Recognition of an Actinomycete Polyketide Cyclase Family Protein by a Helical Minibinder

An exposed hydrophobic helix poses a particular problem for a binding partner. Its side chains offer greasy surface to bury but little directional chemistry to fix an orientation, and any charged or polar groups covered along with them need partners to replace the water they lose. The site considered here was of this kind: a helix rich in leucine and valine, with arginines along one edge and strands and a glycine-rich loop nearby. It belonged to an actinomycete protein of the polyketide cyclase / dehydrase and lipid transport family, and the binder was a helical miniprotein of 75 residues. All structures and binding effects described here came from computation, and none was measured.

Target sequence: MERLDRDTVRLQVEATAESLYDLVSDVSRTPQWSPKVVSCSWLDGHTEAAVGARFLARNKERWLTWSNKPVVETTERGREFAFTRTEPGGGTIRWFYRFAPSGSGTIVEHGYEVLRPVPLALHVSLRVLLGIRDLRSDLHQNMTTSLGRLADIATTRPAQQAPTEPA

Starting binder sequence: MTKEQRYKSRKAIILMYMAETEPGQFTEEQREEIKNAIERYKGWFESKEEFEELAKETTEQARKALDEVLAEFGR

Co-folded model of the target and the binder:
Amino acid sequence: MERLDRDTVRLQVEATAESLYDLVSDVSRTPQWSPKVVSCSWLDGHTEAAVGARFLARNKERWLTWSNKPVVETTERGREFAFTRTEPGGGTIRWFYRFAPSGSGTIVEHGYEVLRPVPLALHVSLRVLLGIRDLRSDLHQNMTTSLGRLADIATTRPAQQAPTEPA
Amino acid sequence: MTKEQRYKSRKAIILMYMAETEPGQFTEEQREEIKNAIERYKGWFESKEEFEELAKETTEQARKALDEVLAEFGR
């Protein structure tokens, strides 16, 4: 296993970049697509995404619960929503969603960049408590699942009917 | 004791092991917070022996996991 550094997943979604941005920047909706997240809510009187705003994220996996307070860093509507979270023991990870128009829809990128290394204590804790032996692969799977669910929400994944062919 | 209480207790024990084994990973304030959490969690156990058994088992698991992580990082 190599040290965690960065990773991203991509998906073509047939929705506008602005609508996708509006979904991911509404942090209260995060449990609808992100595995392990139970709830998210703005802190300090904020009601929407803004640079420097914090939100409380409550998480659960099996019998382990934890929370963190990410700080929003980027709010470029239709381009990028990003925030940082600090892990126990001082590791800092920047999480992002990026959007680029592509054909009739949008390419969505979802990923992370490690700004301060994930500490040995976190790796040991995850291995002993949750059986996570490959954190990079676990995160990659979670990001892949998140994008698939996000695409479903954004398009309401209907039974396909061509718009020009009424029933 | 609930499964959630057991997980919290094991987490605190792992963190204490790491603080003792990897100097400089935790500040003195963080070390004190871990100690305080362990003392609070002891109240969930029916006896001192029950706590010590869990602590022994969890510490050995943490020791093995640390050895594995360090070996894997050497790639």

In the starting model, the binder's first helix lay against target Trp63 and Leu64 and along the target helix from Leu120 to Leu129. The loop that followed it met target Leu120 and Ala121. The binder's third helix also ran along the target helix and formed salt bridges to its arginine edge, at Arg127 and Arg133. Each step was compared with the parent sequence, meaning the best design up to that point, and all substitutions were made in the binder.

Step 1. R40K left predicted binding essentially unchanged. Position 40 lay in the binder's second helix, where neither arginine nor lysine kept up any contact with the target. Exchanging one long, positively charged side chain for another away from the interface presumably altered little that the target could sense. The parent sequence was retained.

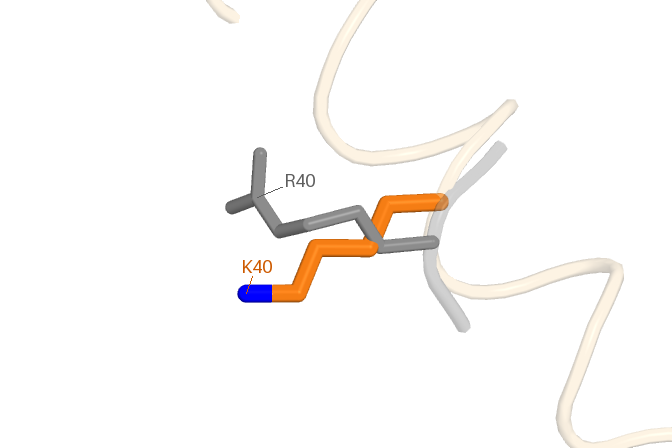
The R40K substitution, with the old side chain in gray and the new one in orange; target residues, blue in the close-ups, are too distant to appear here. These views use one predicted model apiece and draw its polar contacts as dashes; the text goes by what most predictions agree on, which may be fewer bonds.

Step 2. K11R/F26W was favored by the calculation. In the first helix, Arg11 rested against target Leu129 as Lys11 had, and in the loop, Trp26 took over the contact of Phe26 with target Ala121. Both substitutions kept the character of the side chain while enlarging it, so more surface may have been buried against the same partners. Because they were made together, the gain could not be assigned to either. Both were carried into the new parent sequence.

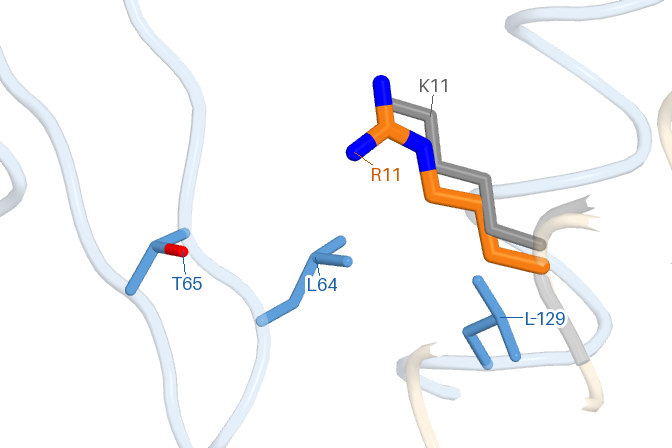
The K11R substitution, with target Leu64, Thr65 and Leu129.

Step 3. Q61V made the binder neither more nor less likely to bind, by the model. Binder Gln61, in the third helix, lay against target Val128, and valine did the same. Elsewhere, binder Arg10 lost its contact with target Leu129. A nonpolar side chain might have seemed the better match for a valine, but the methylene groups of glutamine apparently served well enough, and Gln61 was kept.

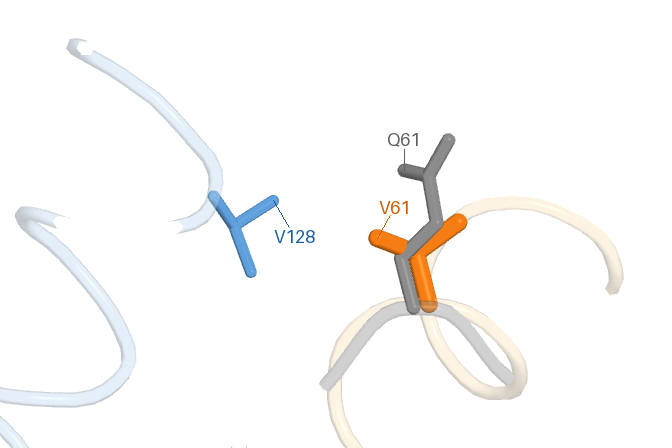
The Q61V substitution, with target Val128.

Step 4. M18L was predicted to weaken binding. From the first helix, binder Met18 reached target Leu120, Ala121 and Val124, whereas leucine touched Ala121 and Val124 but no longer Leu120. The two side chains are similar in volume, but methionine is longer, unbranched and more flexible. The result suggested that this patch called for reach as well as hydrophobicity, and the methionine stayed.

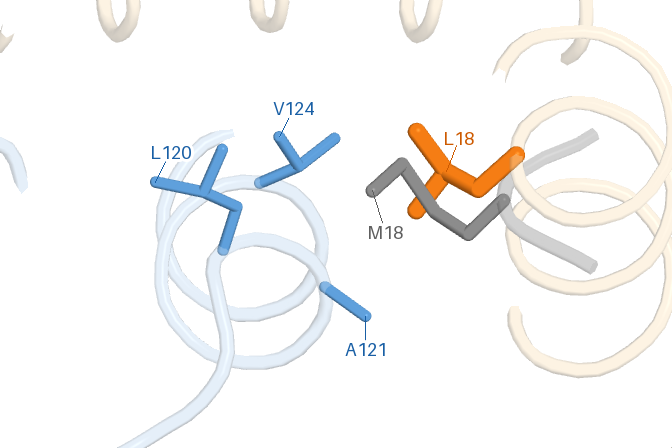
The M18L substitution, with target Leu120, Ala121 and Val124.

Step 5. R11F had no appreciable effect on predicted binding. Where binder Arg11 had met target Leu129, the phenyl ring spread over Leu64 and Ser125 as well. The broader contact brought no advantage, perhaps because it was offset by the loss of a charged, well-solvated group. Position 11 evidently accepted either an aromatic ring or a long basic side chain, and the parent sequence kept its arginine.

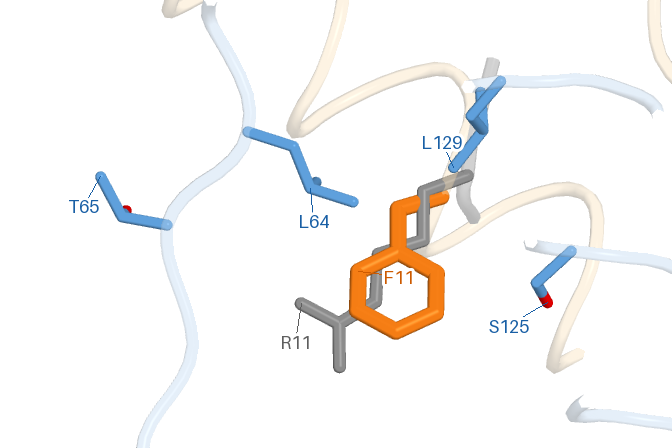
The R11F substitution, with target Leu64, Thr65, Ser125 and Leu129.

Step 6. R10L was strongly disfavored by the calculation. Binder Arg10, in the first helix, had leaned on target Leu129, and with leucine in its place the binder could no longer be positioned reliably on the target. That contact alone did not explain so large an effect, since it had disappeared in step 3 without penalty. The arginine may have helped to organize the binder's own helices, although this remained conjecture. The substitution was discarded.

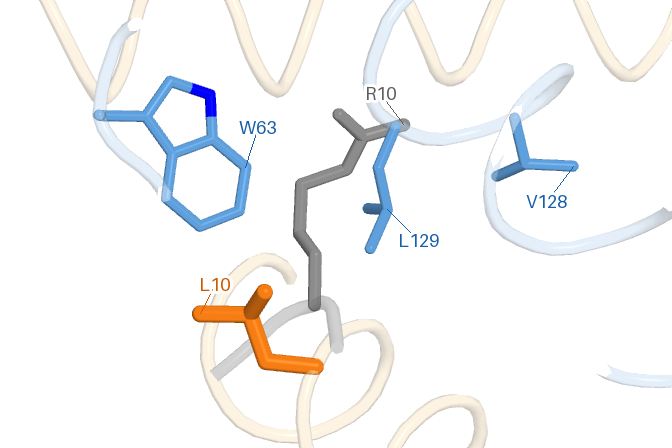
The R10L substitution, with target Trp63, Val128 and Leu129.

Step 7. With E22P, the binder became far less likely to bind, by the model. Binder Glu22 lay in the loop after the first helix and touched target Leu120, while the proline variant gave no trustworthy bound arrangement. Proline lacks an amide hydrogen and restricts backbone rotation, and here it would have sat directly before binder Pro23. A distortion of the loop was therefore a plausible cause. Glu22 remained in place.

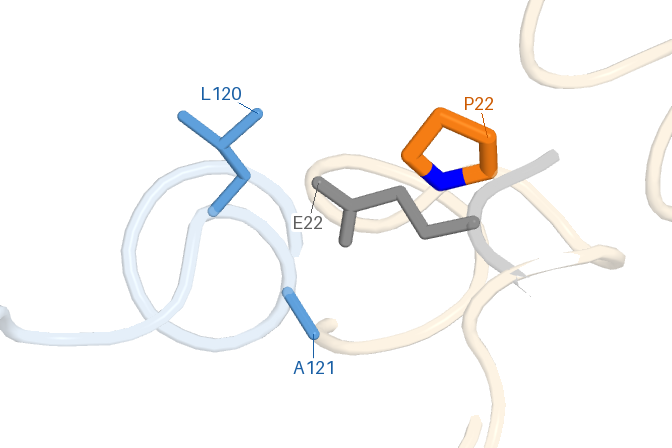
The E22P substitution, with the variant laid onto the earlier design's pose beside target Leu120 and Ala121.

Step 8. E4A was neutral in the calculation. Near the start of the first helix, binder Glu4 only grazed target Trp63, as did alanine. Binder Arg11 picked up a contact with target Leu64, without any net benefit. In this parent sequence the glutamate seemed to contribute little that a small, helix-forming residue could not make up for, and the substitution was not adopted.

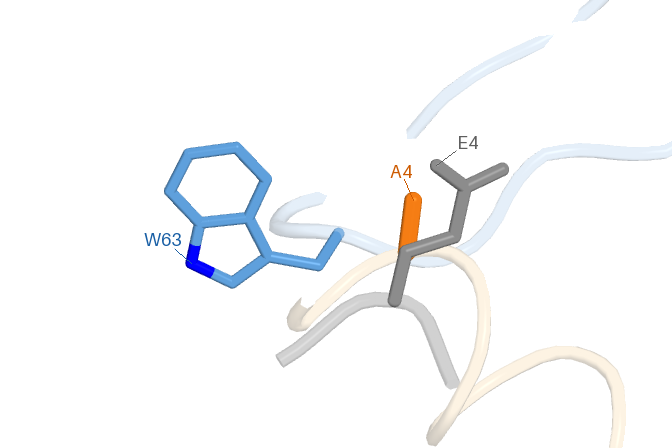
The E4A substitution, with target Trp63.

Step 9. E22K was predicted to leave binding about where it was. Lysine made only glancing contact with target Leu120, against which binder Glu22 had rested more fully. Since the position tolerated both a reversal of charge and a looser contact, the loss in step 7 more probably arose from the backbone constraints of proline than from removal of the carboxylate. The parent sequence was unchanged.

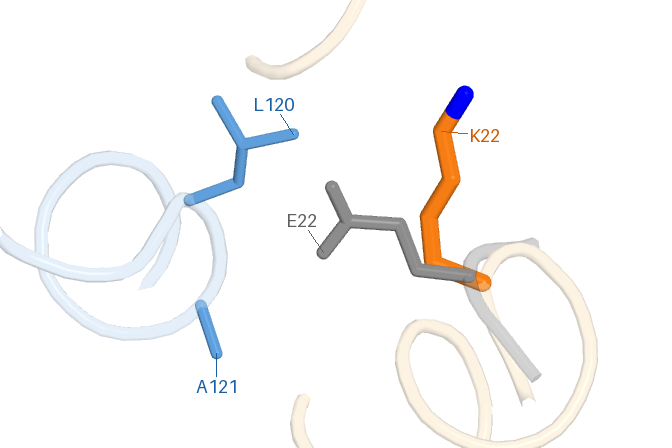
The E22K substitution, with target Leu120 and Ala121.

Step 10. The calculation disfavored K3W. Binder Lys3, in the first helix, lay against target Trp63, and the incoming tryptophan found that same partner and no other. The contacts thus gave no clear reason for the decline. A lysine can lay its flexible chain across an indole ring and bring its charge near the ring's electron-rich face, which a second rigid indole may have failed to match. Lys3 was kept.

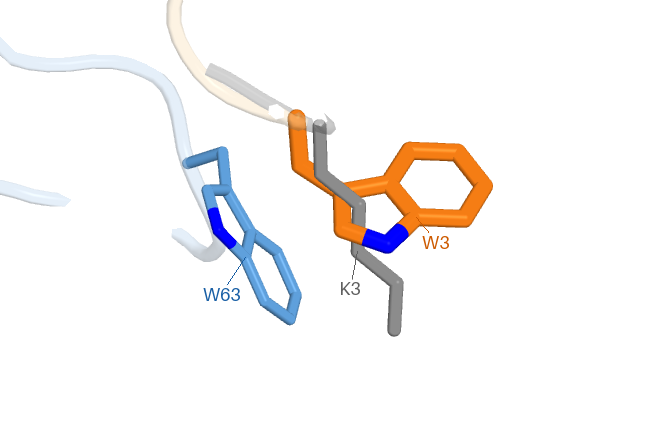
The K3W substitution, with target Trp63.

Step 11. Q30E was predicted to strengthen binding. Binder Gln30, in the second helix, had no persistent partner on the target, but glutamate formed a hydrogen bond to the backbone of target Gly89. A carboxylate is a stronger acceptor than a neutral amide and is well suited to an exposed backbone NH. Binder Trp26 also gained a contact with target Pro88, and binder Arg11 with target Leu64. The Leu64 contact had brought no net gain in step 8, so the new hold on the target's glycine-rich loop was the likelier explanation. Glu30 entered the parent sequence.

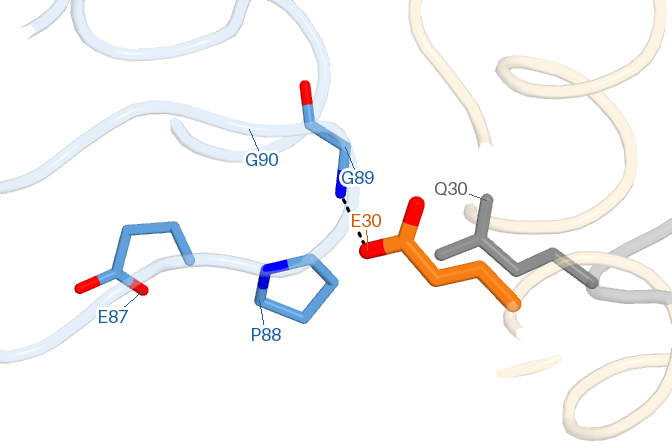
The Q30E substitution, with target Glu87, Pro88, Gly89 and Gly90.

Step 12. E4Q made the design less likely to bind, by the model. In the updated parent sequence, binder Glu4 formed a salt bridge with target Lys60 and lay against target Trp63. Glutamine preserved the Trp63 contact but gave up the ion pair. That loss may have accounted for the decline, and it was compatible with the neutral result for alanine in step 8, when the parent had shown no such bridge. The glutamate was retained.

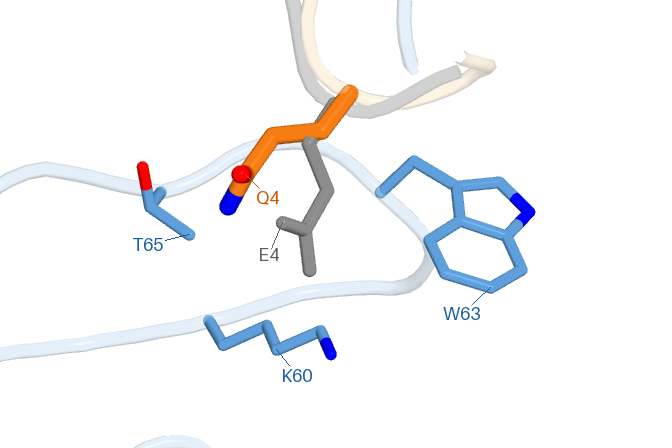
The E4Q substitution, with target Lys60, Trp63 and Thr65.

Step 13. E72A was predicted to weaken binding severely. From the third helix, binder Glu72 formed salt bridges with target Arg127 and Arg133 and touched target Met1. With alanine there, no dependable model of the complex emerged. A methyl group could neither reach the arginines nor balance their charge, and binder Glu68, which paired with the same residues, apparently could not compensate. These ion pairs probably helped to fix the binder's orientation on the hydrophobic helix, and Glu72 was preserved.

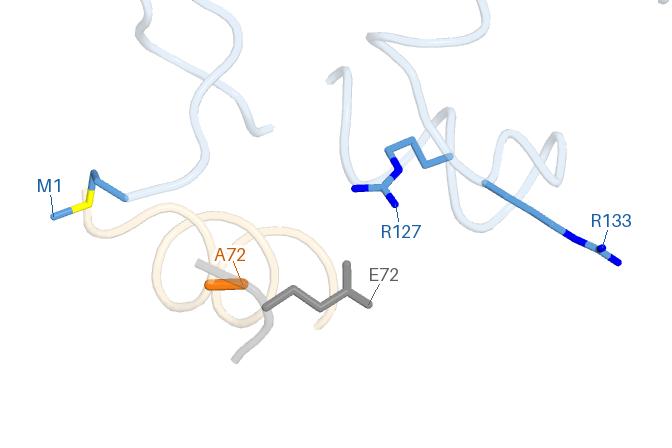
The E72A substitution, with target Met1, Arg127 and Arg133.

Step 14. Q25G was favored by the calculation. Binder Gln25, in the loop, had donated or accepted a hydrogen bond at the backbone of target Ala121 in the starting model, but in the current parent it merely brushed target Gly89 and Gly90. Glycine formed a main-chain hydrogen bond with the main chain of target Gly90. With no side chain and a wider range of backbone angles, it probably let the two loops approach more closely. Gly25 was carried forward.

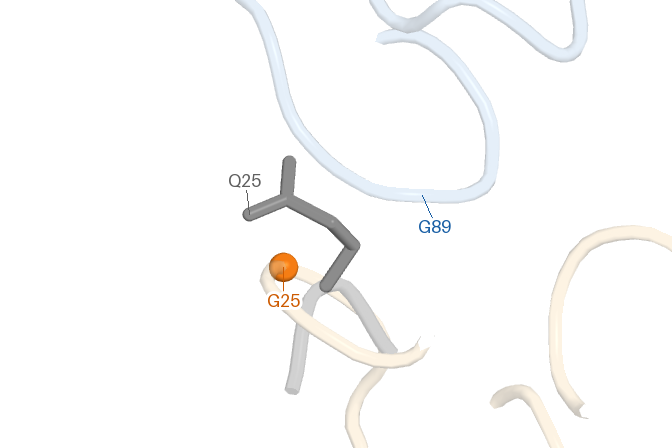
The Q25G substitution, with target Gly89.

Step 15. R75M produced no real change in predicted binding. Arg75, the binder's last residue, sat close to the like charge of target Arg3, and methionine made only slight contact with that residue. Removing the apparent repulsion gained nothing, perhaps because a chain end is mobile and its charges are screened by water. The parent sequence kept Arg75.

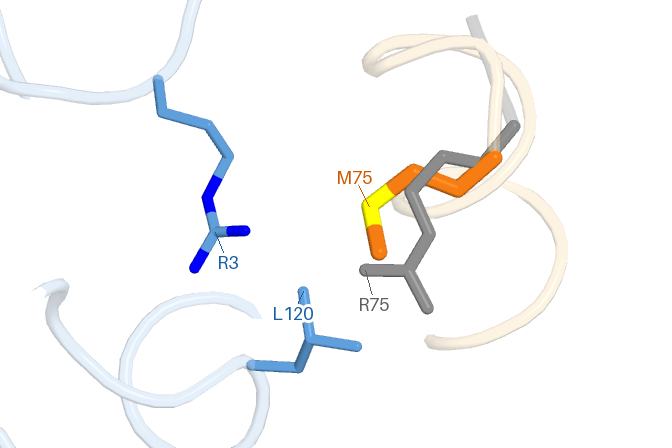
The R75M substitution, with target Arg3 and Leu120.

Step 16. A62I lowered the likelihood of binding, by the model. Binder Ala62, in the third helix, was only marginally in contact with target Val124 and Val128, and the larger isoleucine came no closer to engaging them. The contacts did not account for the decline. Isoleucine is branched at its beta carbon and forms helices less readily than alanine, and it may also have crowded the binder's own core. Ala62 was kept.

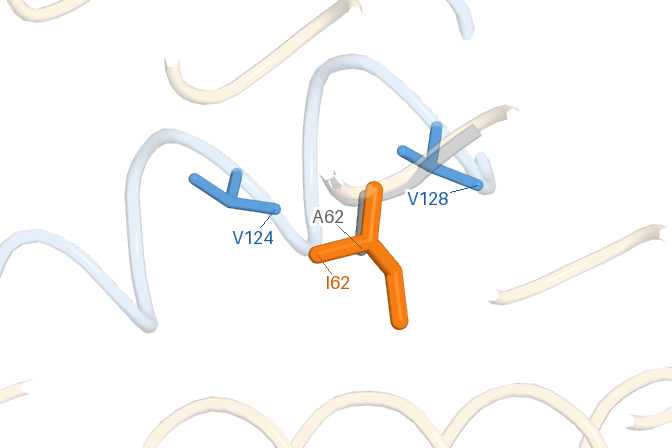
The A62I substitution, with target Val124 and Val128.

The best design was the parent sequence established at step 14, which carried K11R/Q25G/F26W/Q30E. The calculation favored it by a wide margin over the starting binder and modelled its interface with confidence.

Final binder sequence: MTKEQRYKSRRAIILMYMAETEPGGWTEEEREEIKNAIERYKGWFESKEEFEELAKETTEQARKALDEVLAEFGR

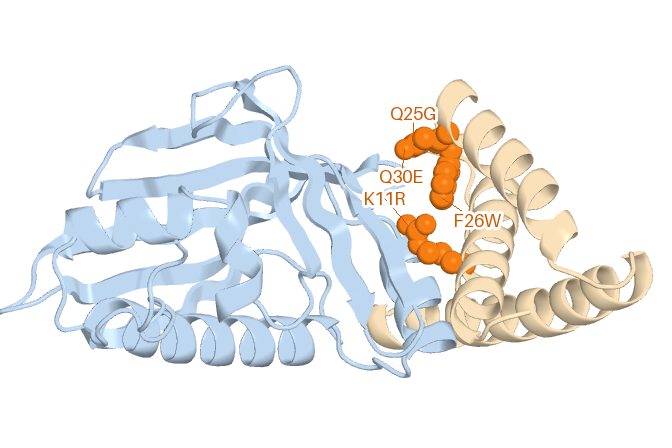
The whole final complex, with the target in pale blue, the binder in pale orange and the side chains that differ from the start as orange spheres.

Taken together, the predictions favored a binder that covered the target's hydrophobic helix and secured it with polar interactions on either side. Binder Tyr7, Ile14, Met18, Leu66, Val69, Leu70 and Phe73 supplied much of the nonpolar cover, although only Met18 was varied, and there a long, flexible side chain was preferred to leucine. At the arginine edge, the models favored a carboxylate at binder position 72, accompanied by Glu68, facing target Arg127 and Arg133. At the glycine-rich loop, they favored recognition of the backbone, through binder Gly25 to target Gly90 and binder Glu30 to target Gly89, with binder Trp26 lying against target Pro88, Gly89 and Ala121.

In the first helix, the predictions favored keeping Lys3 against target Trp63, Arg10 beside target Leu129, and a large side chain, basic or aromatic, at position 11. Glutamate was preferred to glutamine at position 4, though its polar partner shifted from target Lys60 to Thr65 in the final model. The substitutions to avoid most, by the calculation, were leucine at position 10, proline at 22 and alanine at 72, followed by added bulk at 3 or 62. Binder positions 40, 61 and 75 tolerated the replacements tried, and nowhere did simply making a side chain more hydrophobic improve predicted binding.